# Reading a Nanobody Interface on Immunity Protein 50, One Mutation at a Time

The target is Immunity protein 50 from Clostridia, possibly a single domain of it. The binder is a nanobody, a single antibody domain that usually meets its target through three loops, CDR1, CDR2 and CDR3. Nothing here has been made in a laboratory or tested: the structures and the rankings alike are computed, and any effect on binding is a prediction.

Target sequence: MWYDGIDRNTFIKQIYTKVPELLNVRIDAISLKRDGTEVSVVFDMPVYPDNPPEKWNGNNTVSIEISFFVISEFKLEMKDRYMYGNIDIFSHESKIKIVVDGSILCSFVAEAAVIQRMSAYIDTEI

Starting nanobody: EVQLVESGGGVVQPGGSLRLSCVASRINFDLDVMAWYRQTPGNQRDWLATINIDDKPRYADSVKGRFTVSRDNAKNTVYLQMNSLRPEDTALYYCRDLFGFYWGQGTLVTVSS

Computed backbone of the complex, before any changes:
């Protein structure tokens, strides 16, 4: 699963009976931080959780932020200002490789990743 | 310079099969993520399939069950096996190196009776 190599992944496994694949997700931000040593990816989950915490009642969308650390080989190409795509995250020999492919193409290598936060909100346009 | 060369396109009847090949040069093919796209006139390129470095494939819903992506690292080649072809599969087919951001030149597939 895409989340297997990401730290702090217990909560996402609790709120979903089956954590969805990240196909054609809406991407809110890709941020290069701290002199290029950190990348943050913020996107909406493609499916609302089937076992959400009570404090999320009344919402319809979950935003997730994943931070990646010790970045190399960062590339980004934008084809459209409305950002969406498939997100693939996989591990190879203690590295994490990330590919976002859709209206943007983004790829990079990281040595560590963490789910920084998850929050619910109402998206009136979905 | 990186080159991706697609081949195997042609004219085929509905229900038929084709195997596309994409030969890559001057990339670290074993450590790359390869993908297939197609394009019809007047439209953007549509993603079809991706194969990662551990040979795990991912497919668009429109082709799942009919198309199979595979790779042969010894030949620096990625394949797209297309079965049960339909007229709507008529398109220019591209391979792409997702880490290097490179495109091939495309190979034309025409499905017509």

Residues are numbered sequentially along each chain. The starting design is hard to place: the modelling does not settle on one trustworthy way for it to sit on the target, so its contacts cannot be read with confidence. It is the first reference. Each candidate below carries one or two mutations, and replaces the reference only if it ranks higher.

## 1. R58Y

What happens when R58, a long, positively charged residue in the binder's CDR2, becomes the aromatic tyrosine?

The candidate ranks level with the reference, which stays as it is. The old arginine has no dependable contacts to compare. In the new model, Y58 lies against the target's E21 and D88 and hydrogen-bonds to D88. Tyrosine can both pack and hydrogen-bond, so it plausibly suits this acidic patch, though that brings no predicted gain here.

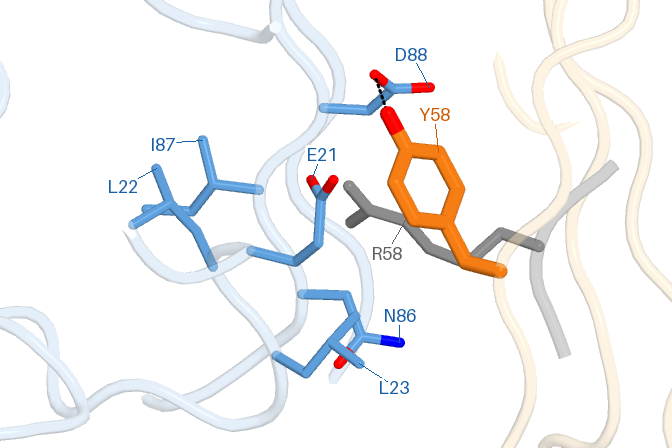
R58Y in close-up, with the old side chain gray, the new one orange and target residues including E21, L23 and D88 blue. Only one of the repeated predictions is pictured each time, with dashes for its possible hydrogen bonds; only those that persist from model to model count as bonds in the text.

## 2. G100N

CDR3 contains a glycine at position 100, which has no side chain at all. What does asparagine do there?

G100N ranks higher and becomes the new reference. The starting glycine has no reliable contacts on record, and N100 makes only a glancing one, with the target's K75. So slight a touch does not explain the gain. What does change is that the binder's placement can now be read, giving later candidates something to be compared with.

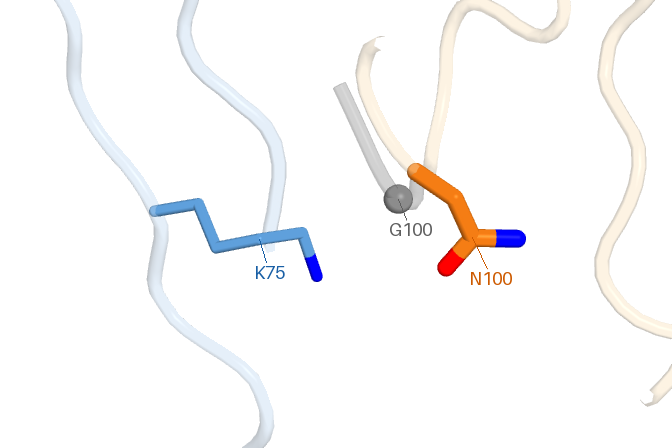
G100N in close-up, with the target's K75.

## 3. N100P

If asparagine is accepted at position 100, what about proline, in the mutation N100P?

This candidate ranks far lower, so N100 stays in the reference. The asparagine's light touch on K75 is little to lose, and the proline version has no dependable placement from which to read new contacts. Proline restricts the backbone, so the likelier problem is the shape of CDR3 rather than a missing contact.

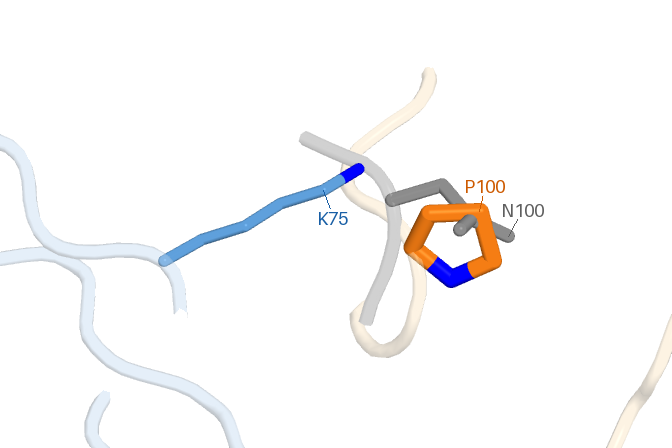
N100P in close-up, with the target's K75.

## 4. R58Y

The R58Y mutation returns, now on a reference that carries N100. Does the new background change the answer?

This time it ranks higher, and Y58 joins the reference. R58 had formed salt bridges with the target's E21 and D88 and hydrogen bonds to the backbone of L22 and I87. Y58 instead packs against E21, L23 and D88 and keeps a hydrogen bond to D88. Elsewhere, the binder's R96 loses a salt bridge with D101. With so many charged contacts gone, the listed contacts do not readily explain the improvement.

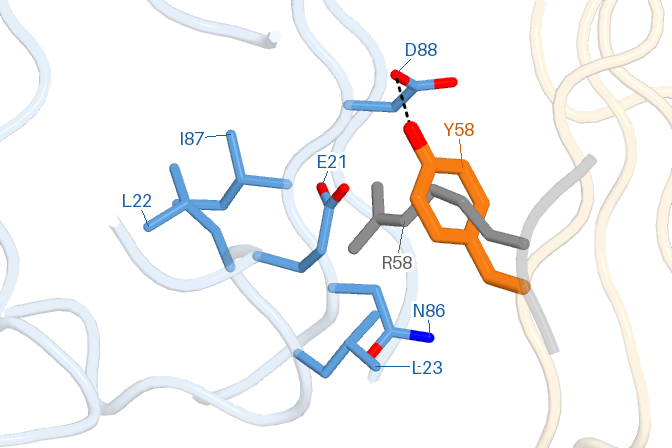
R58Y in close-up on the N100 background, with target residues including E21, L23, I87 and D88.

## 5. V33Y and F101I

Two hydrophobic positions change together: V33 in CDR1 becomes the larger tyrosine, and F101 in CDR3 becomes isoleucine, which has no ring. Can the interface absorb both?

The pair ranks far lower, and the reference is unchanged. V33 had packed on the target's F90 and V99, while F101 had covered K75, L76, E77 and L105. Neither replacement has a trustworthy position. Size may matter at both sites, but the pair cannot show which mutation does the damage.

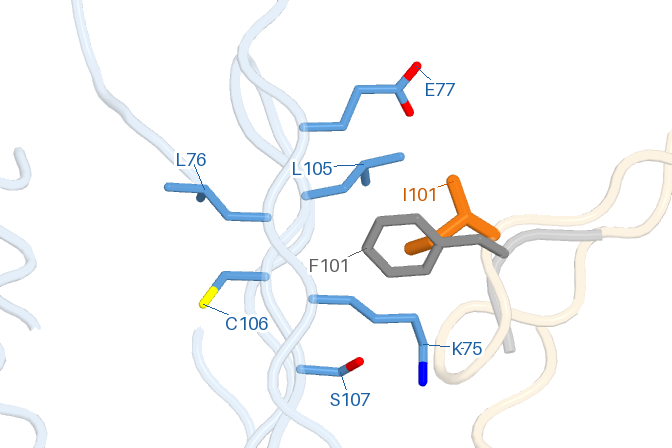
F101I in close-up, with the variant laid onto the earlier design's pose beside target residues including K75, E77 and L105.

## 6. F29S

Does it matter if F29, an aromatic residue in CDR1, becomes the small, polar serine?

F29S ranks lower, and F29 stays. Neither side chain has a steady contact with the target, so the effect is probably indirect. One change appears elsewhere: the binder's N52 no longer packs on F90. Losing a large hydrophobic side chain may disturb the binder's own loops, although the contacts cannot prove it.

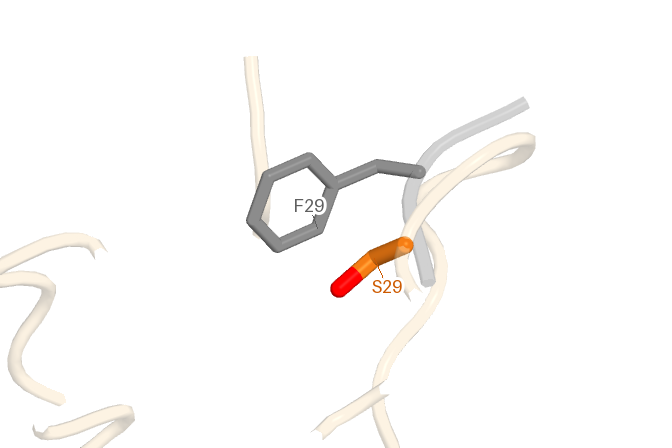
F29S in close-up, with no target residue near enough to be drawn.

## 7. K56R and F101L

Here K56 in CDR2 becomes arginine, keeping its positive charge, while F101 in CDR3 becomes leucine, staying hydrophobic but losing its ring. Are such conservative swaps safe?

Together they rank far lower, and the reference holds. K56 had formed a salt bridge with the target's E21, and F101 had packed on K75, L76, E77 and L105. No reliable contacts replace them. Since K56R preserves the charge, the lost aromatic ring is a reasonable suspect, but the two effects are not separated.

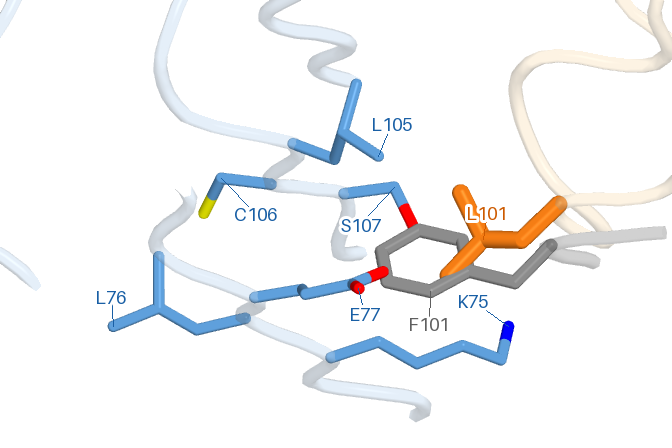
F101L in close-up, with target residues including K75, E77 and L105.

## 8. N52L and F99L

What if leucine replaces both N52, a polar residue in CDR2, and F99, an aromatic one in CDR3?

The candidate ranks far lower, leaving the reference in place. N52 had hydrogen-bonded to the target's D88 and packed on F90. F99 had packed across E73, K97, S107, F108 and V109, while its backbone hydrogen-bonded to K75 and S107. The new model gives neither leucine a believable place. Leucine cannot supply N52's polar contact, but F99L could equally be responsible.

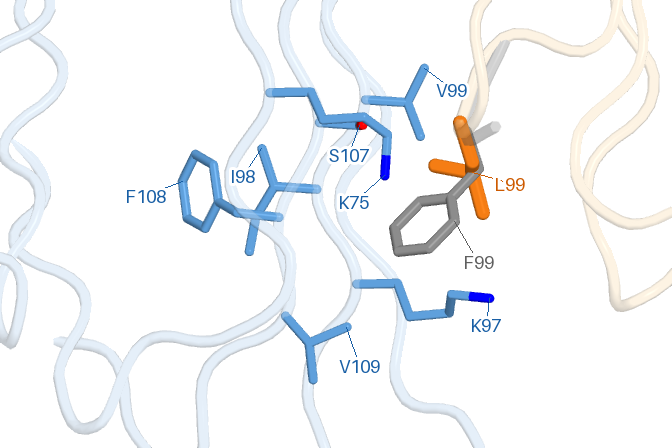
F99L in close-up, with the variant laid onto the earlier design's pose beside target residues including K97, S107, F108 and V109.

## 9. R96Y and L98H

Further along CDR3, R96 gives up its charge for tyrosine and L98 becomes the more polar histidine. How does the loop respond?

It ranks far lower, and both original residues remain. R96 had formed a salt bridge with the target's E77 and packed on L105, despite sitting near the like-charged K79. L98 had packed on V99 and D101. The replacements show no dependable contacts. Losing the arginine's charge offers one possible reason, though L98H may contribute as much.

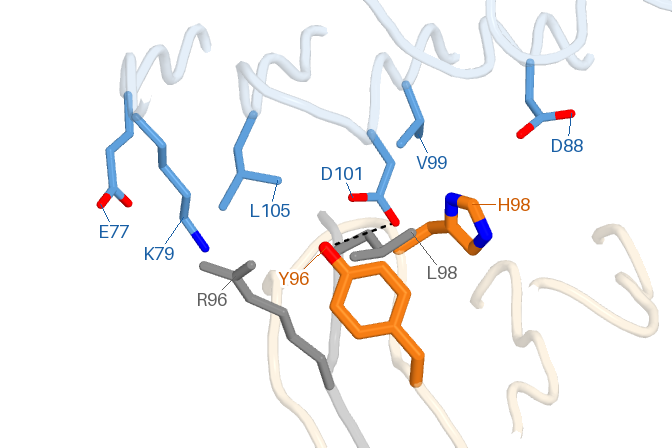
R96Y and L98H in close-up, with target residues including E77, K79, V99, D101 and L105.

## 10. F99N

With nothing else altered, can the polar asparagine stand in for F99?

F99N ranks far lower, and F99 keeps its place. This phenylalanine had packed on the target's E73, K97, S107, F108 and V109, with backbone hydrogen bonds to K75 and S107. The asparagine version has no settled pose. Because this mutation acts alone, it makes a clearer case that a small polar side chain is a poor substitute for the hydrophobic ring.

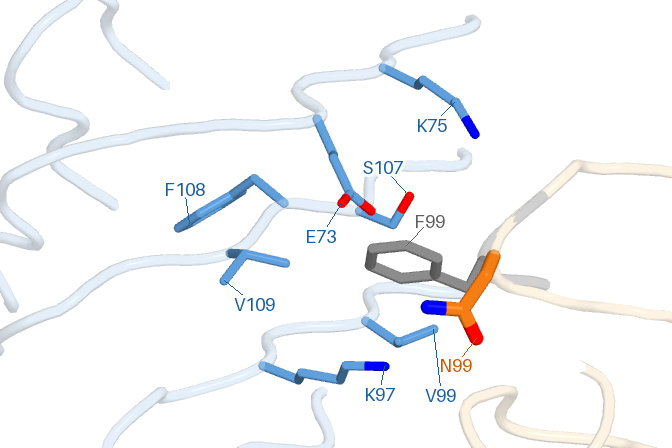
F99N in close-up, with target residues including K75, K97, S107, F108 and V109.

## 11. L98A

What if L98, next door in CDR3, is simply trimmed to alanine?

L98A ranks higher and enters the reference. The leucine had packed on the target's V99 and D101; the alanine keeps only D101. Meanwhile the binder's R96 gains a salt bridge with D101 and no longer sits close to the like-charged K79. The smaller side chain may leave room for that better charge pairing.

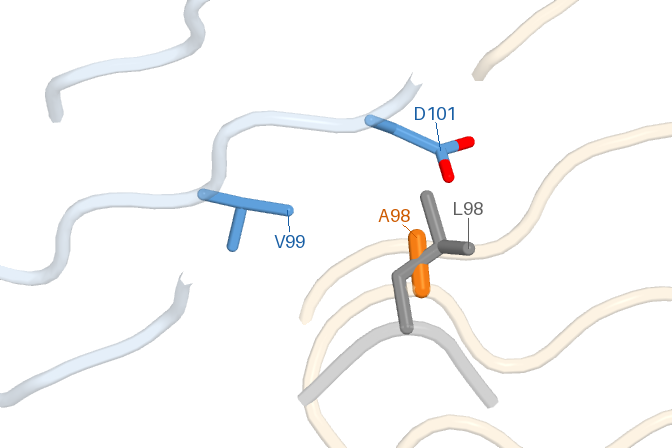
L98A in close-up, with the target's V99 and D101.

## 12. D32L

D32 brings a negative charge to CDR1. Can the hydrophobic leucine take over?

D32L ranks far lower, so D32 stays. The aspartate had packed on the target's K97 and formed a salt bridge with it. Leucine cannot make that charge pair, a plausible reason for the drop, and the model offers no dependable new contact in exchange.

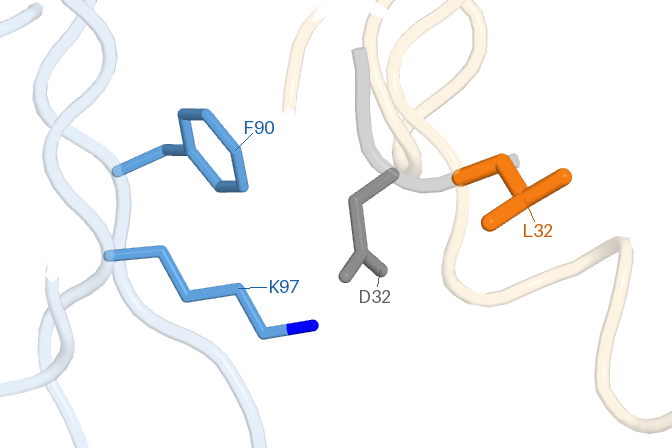
D32L in close-up, with the target's F90 and K97.

## 13. A98L and F99L

Suppose A98 goes back to leucine while its neighbor F99 also becomes leucine. Does CDR3 still work?

The pair ranks far lower, and the reference keeps A98 and F99. A98 had packed on the target's D101; F99 had packed on K97, V99, S107, F108 and V109, with a backbone hydrogen bond to S107. Neither leucine has a credible placement. An earlier reference carried L98 beside F99, so losing the aromatic ring is the stronger suspect, not a proven cause.

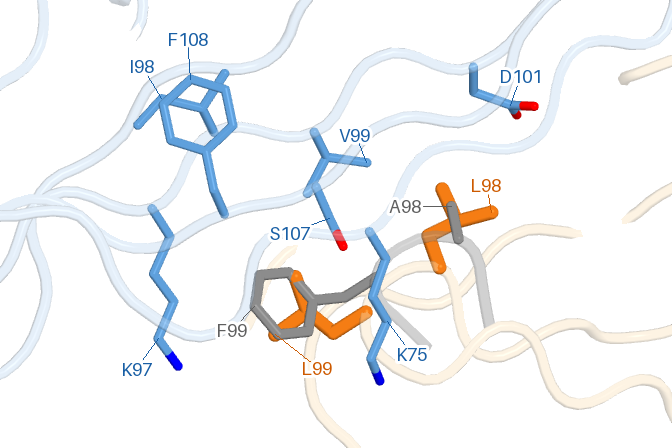
A98L and F99L in close-up, with target residues including K97, V99, D101, S107 and F108.

## 14. F99D

What does a negative charge do at position 99, when F99D is the only mutation?

It ranks far lower, and the phenylalanine remains. F99's packing on the target's K97, V99, S107, F108 and V109, and its backbone hydrogen bond to S107, have no readable counterpart in the new model. Although K97 is positively charged, one possible charge pairing seems not to repay the loss of a hydrophobic ring among V99, F108 and V109.

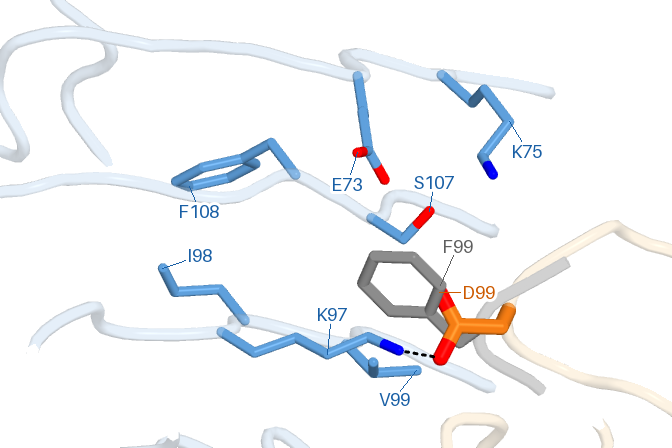
F99D in close-up, with target residues including K75, K97, V99, S107 and F108.

## 15. N52S and F101R

Now N52 in CDR2 shrinks to serine, still polar, while F101 in CDR3 becomes the charged arginine. Is either spot forgiving?

The combination ranks far lower, and the reference stands. N52 had hydrogen-bonded to the target's D88 and packed on F90; F101 had packed on K75, L105 and C106. No trustworthy contacts follow. Arginine would place a positive charge where F101 meets the like-charged K75, a possible difficulty, but N52S changes at the same time.

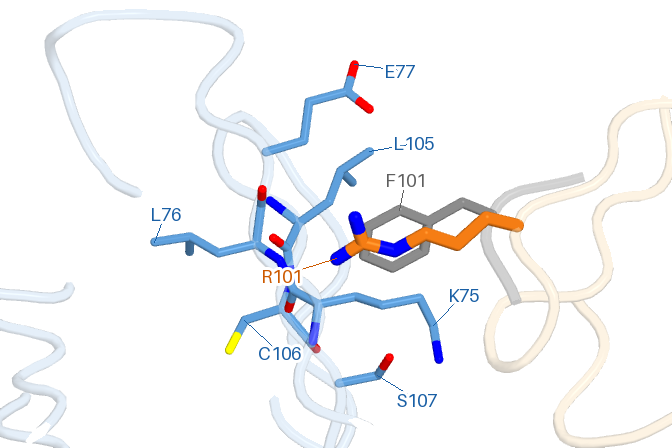
F101R in close-up, with the variant laid onto the earlier design's pose beside target residues including K75, L105 and C106.

## 16. K56Y and Y58R

CDR2 is rearranged: K56 becomes tyrosine and Y58 becomes arginine. Can the loop carry its positive charge at 58 instead of 56?

The pair ranks higher and becomes the reference. K56's salt bridge with the target's E21 gives way to packing and a hydrogen bond from Y56. Y58 had packed on E21, L23 and D88 and hydrogen-bonded to D88. R58 packs on E21 and L23, forms salt bridges with E21 and D88, and hydrogen-bonds to the backbone of I87. Elsewhere, the binder's D54 gains a hydrogen bond to H92 and R96 packs on D101. A positive charge between two acidic residues is a sensible explanation, though the credit belongs to the pair.

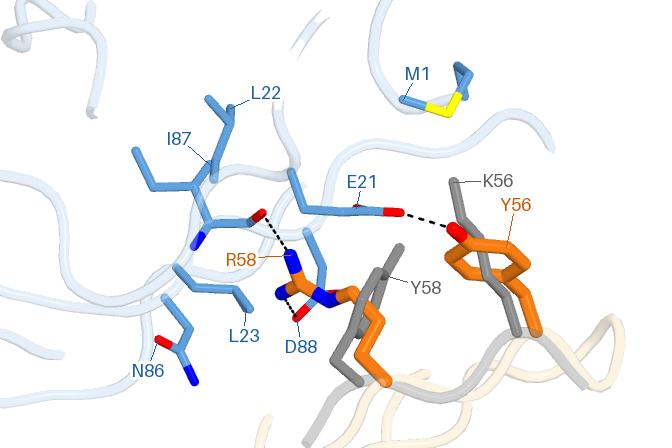
K56Y and Y58R in close-up, with target residues including E21, L23, I87 and D88.

## 17. D32I and P57A

D32 is tried again, this time as isoleucine, while P57 in CDR2 becomes alanine. Does this pair fare differently from D32L?

It does: the candidate ranks higher and becomes the reference. D32 had packed on the target's K97 and formed a salt bridge with it; I32 gives up the charge pair and packs on F90 and K97. Position 57 has no steady target contact before or after, while the binder's D54 now packs on H92. Packing on F90 may help, but D32L shows that a hydrophobic residue is not sufficient by itself. The CDR2 background and P57A both differ here, so the cause stays open.

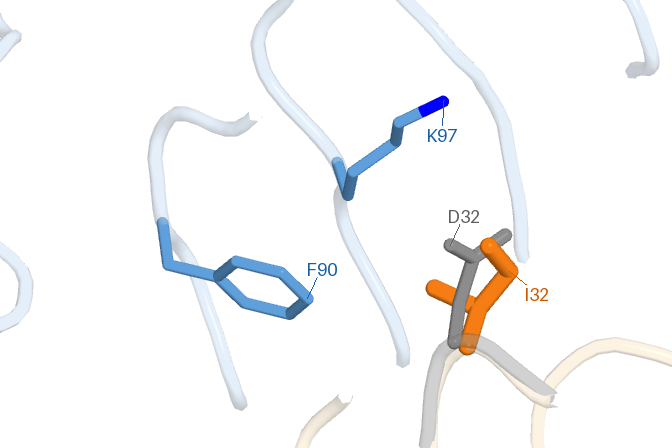
D32I in close-up, with the target's F90 and K97.

## 18. A98S and N100T

Finally, two small changes in CDR3: A98 becomes serine and N100 becomes threonine. Does the loop tolerate them?

The candidate ranks far lower, leaving the reference unchanged. A98 had packed on the target's D101, and N100 had only brushed K75. Neither replacement has a dependable position. Such modest contacts do not explain so large a drop, and the pair does not reveal which mutation matters more.

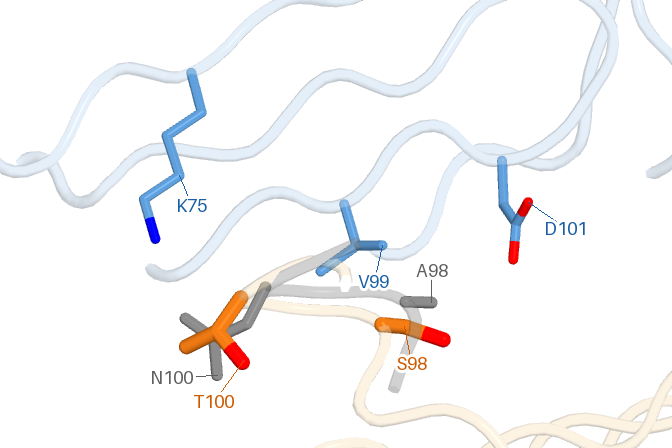
A98S and N100T in close-up, with the target's K75, V99 and D101.

## What this target wants from a binder

The best design is the reference set by D32I and P57A. It ranks far higher than the start, and its predicted placement is confident. It differs from the start by D32I, K56Y, P57A, L98A and G100N; R58 is back to its original arginine.

Final nanobody: EVQLVESGGGVVQPGGSLRLSCVASRINFDLIVMAWYRQTPGNQRDWLATINIDDYARYADSVKGRFTVSRDNAKNTVYLQMNSLRPEDTALYYCRDAFNFYWGQGTLVTVSS

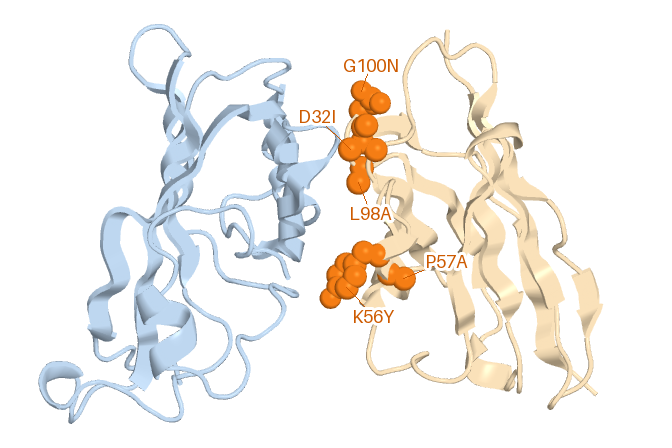
The whole final complex, with the target pale blue, the binder pale orange and the side chains that differ from the start shown as orange spheres.

The predictions favor an aromatic anchor at position 99, where F99 meets the target's V99, S107, F108 and V109. Asparagine and aspartate each fail there alone, and leucine fails in two pairs. F101, packed on K75, E77, L105 and C106, also looks worth keeping, but isoleucine, leucine and arginine were tried there only alongside other mutations.

Around the target's acidic E21 and D88, the predictions favor side chains that can pair with charge or hydrogen-bond. R58 with Y56 does this in the final design, yet Y58 with K56 also served well, so the two positions are best chosen together. R96 faces D101 and suits a positive charge, although its only replacement came with a second mutation.

Near F90, V99 and K97, V33 and I32 supply hydrophobic packing, while N52 packs on F90. Position 32 remains unsettled: leucine fails alone, and isoleucine succeeds only with P57A in a later background. The changes tried at 33 and 52 also came in pairs, so keeping those residues is caution rather than proof.

In CDR3, the predictions favor a small alanine at 98 and asparagine at 100. They warn against proline at 100, against polar or charged replacements for F99, and, less certainly, against the A98S and N100T pair. F29 deserves protection too, even without touching the target: a residue can matter to a predicted interface without being part of it.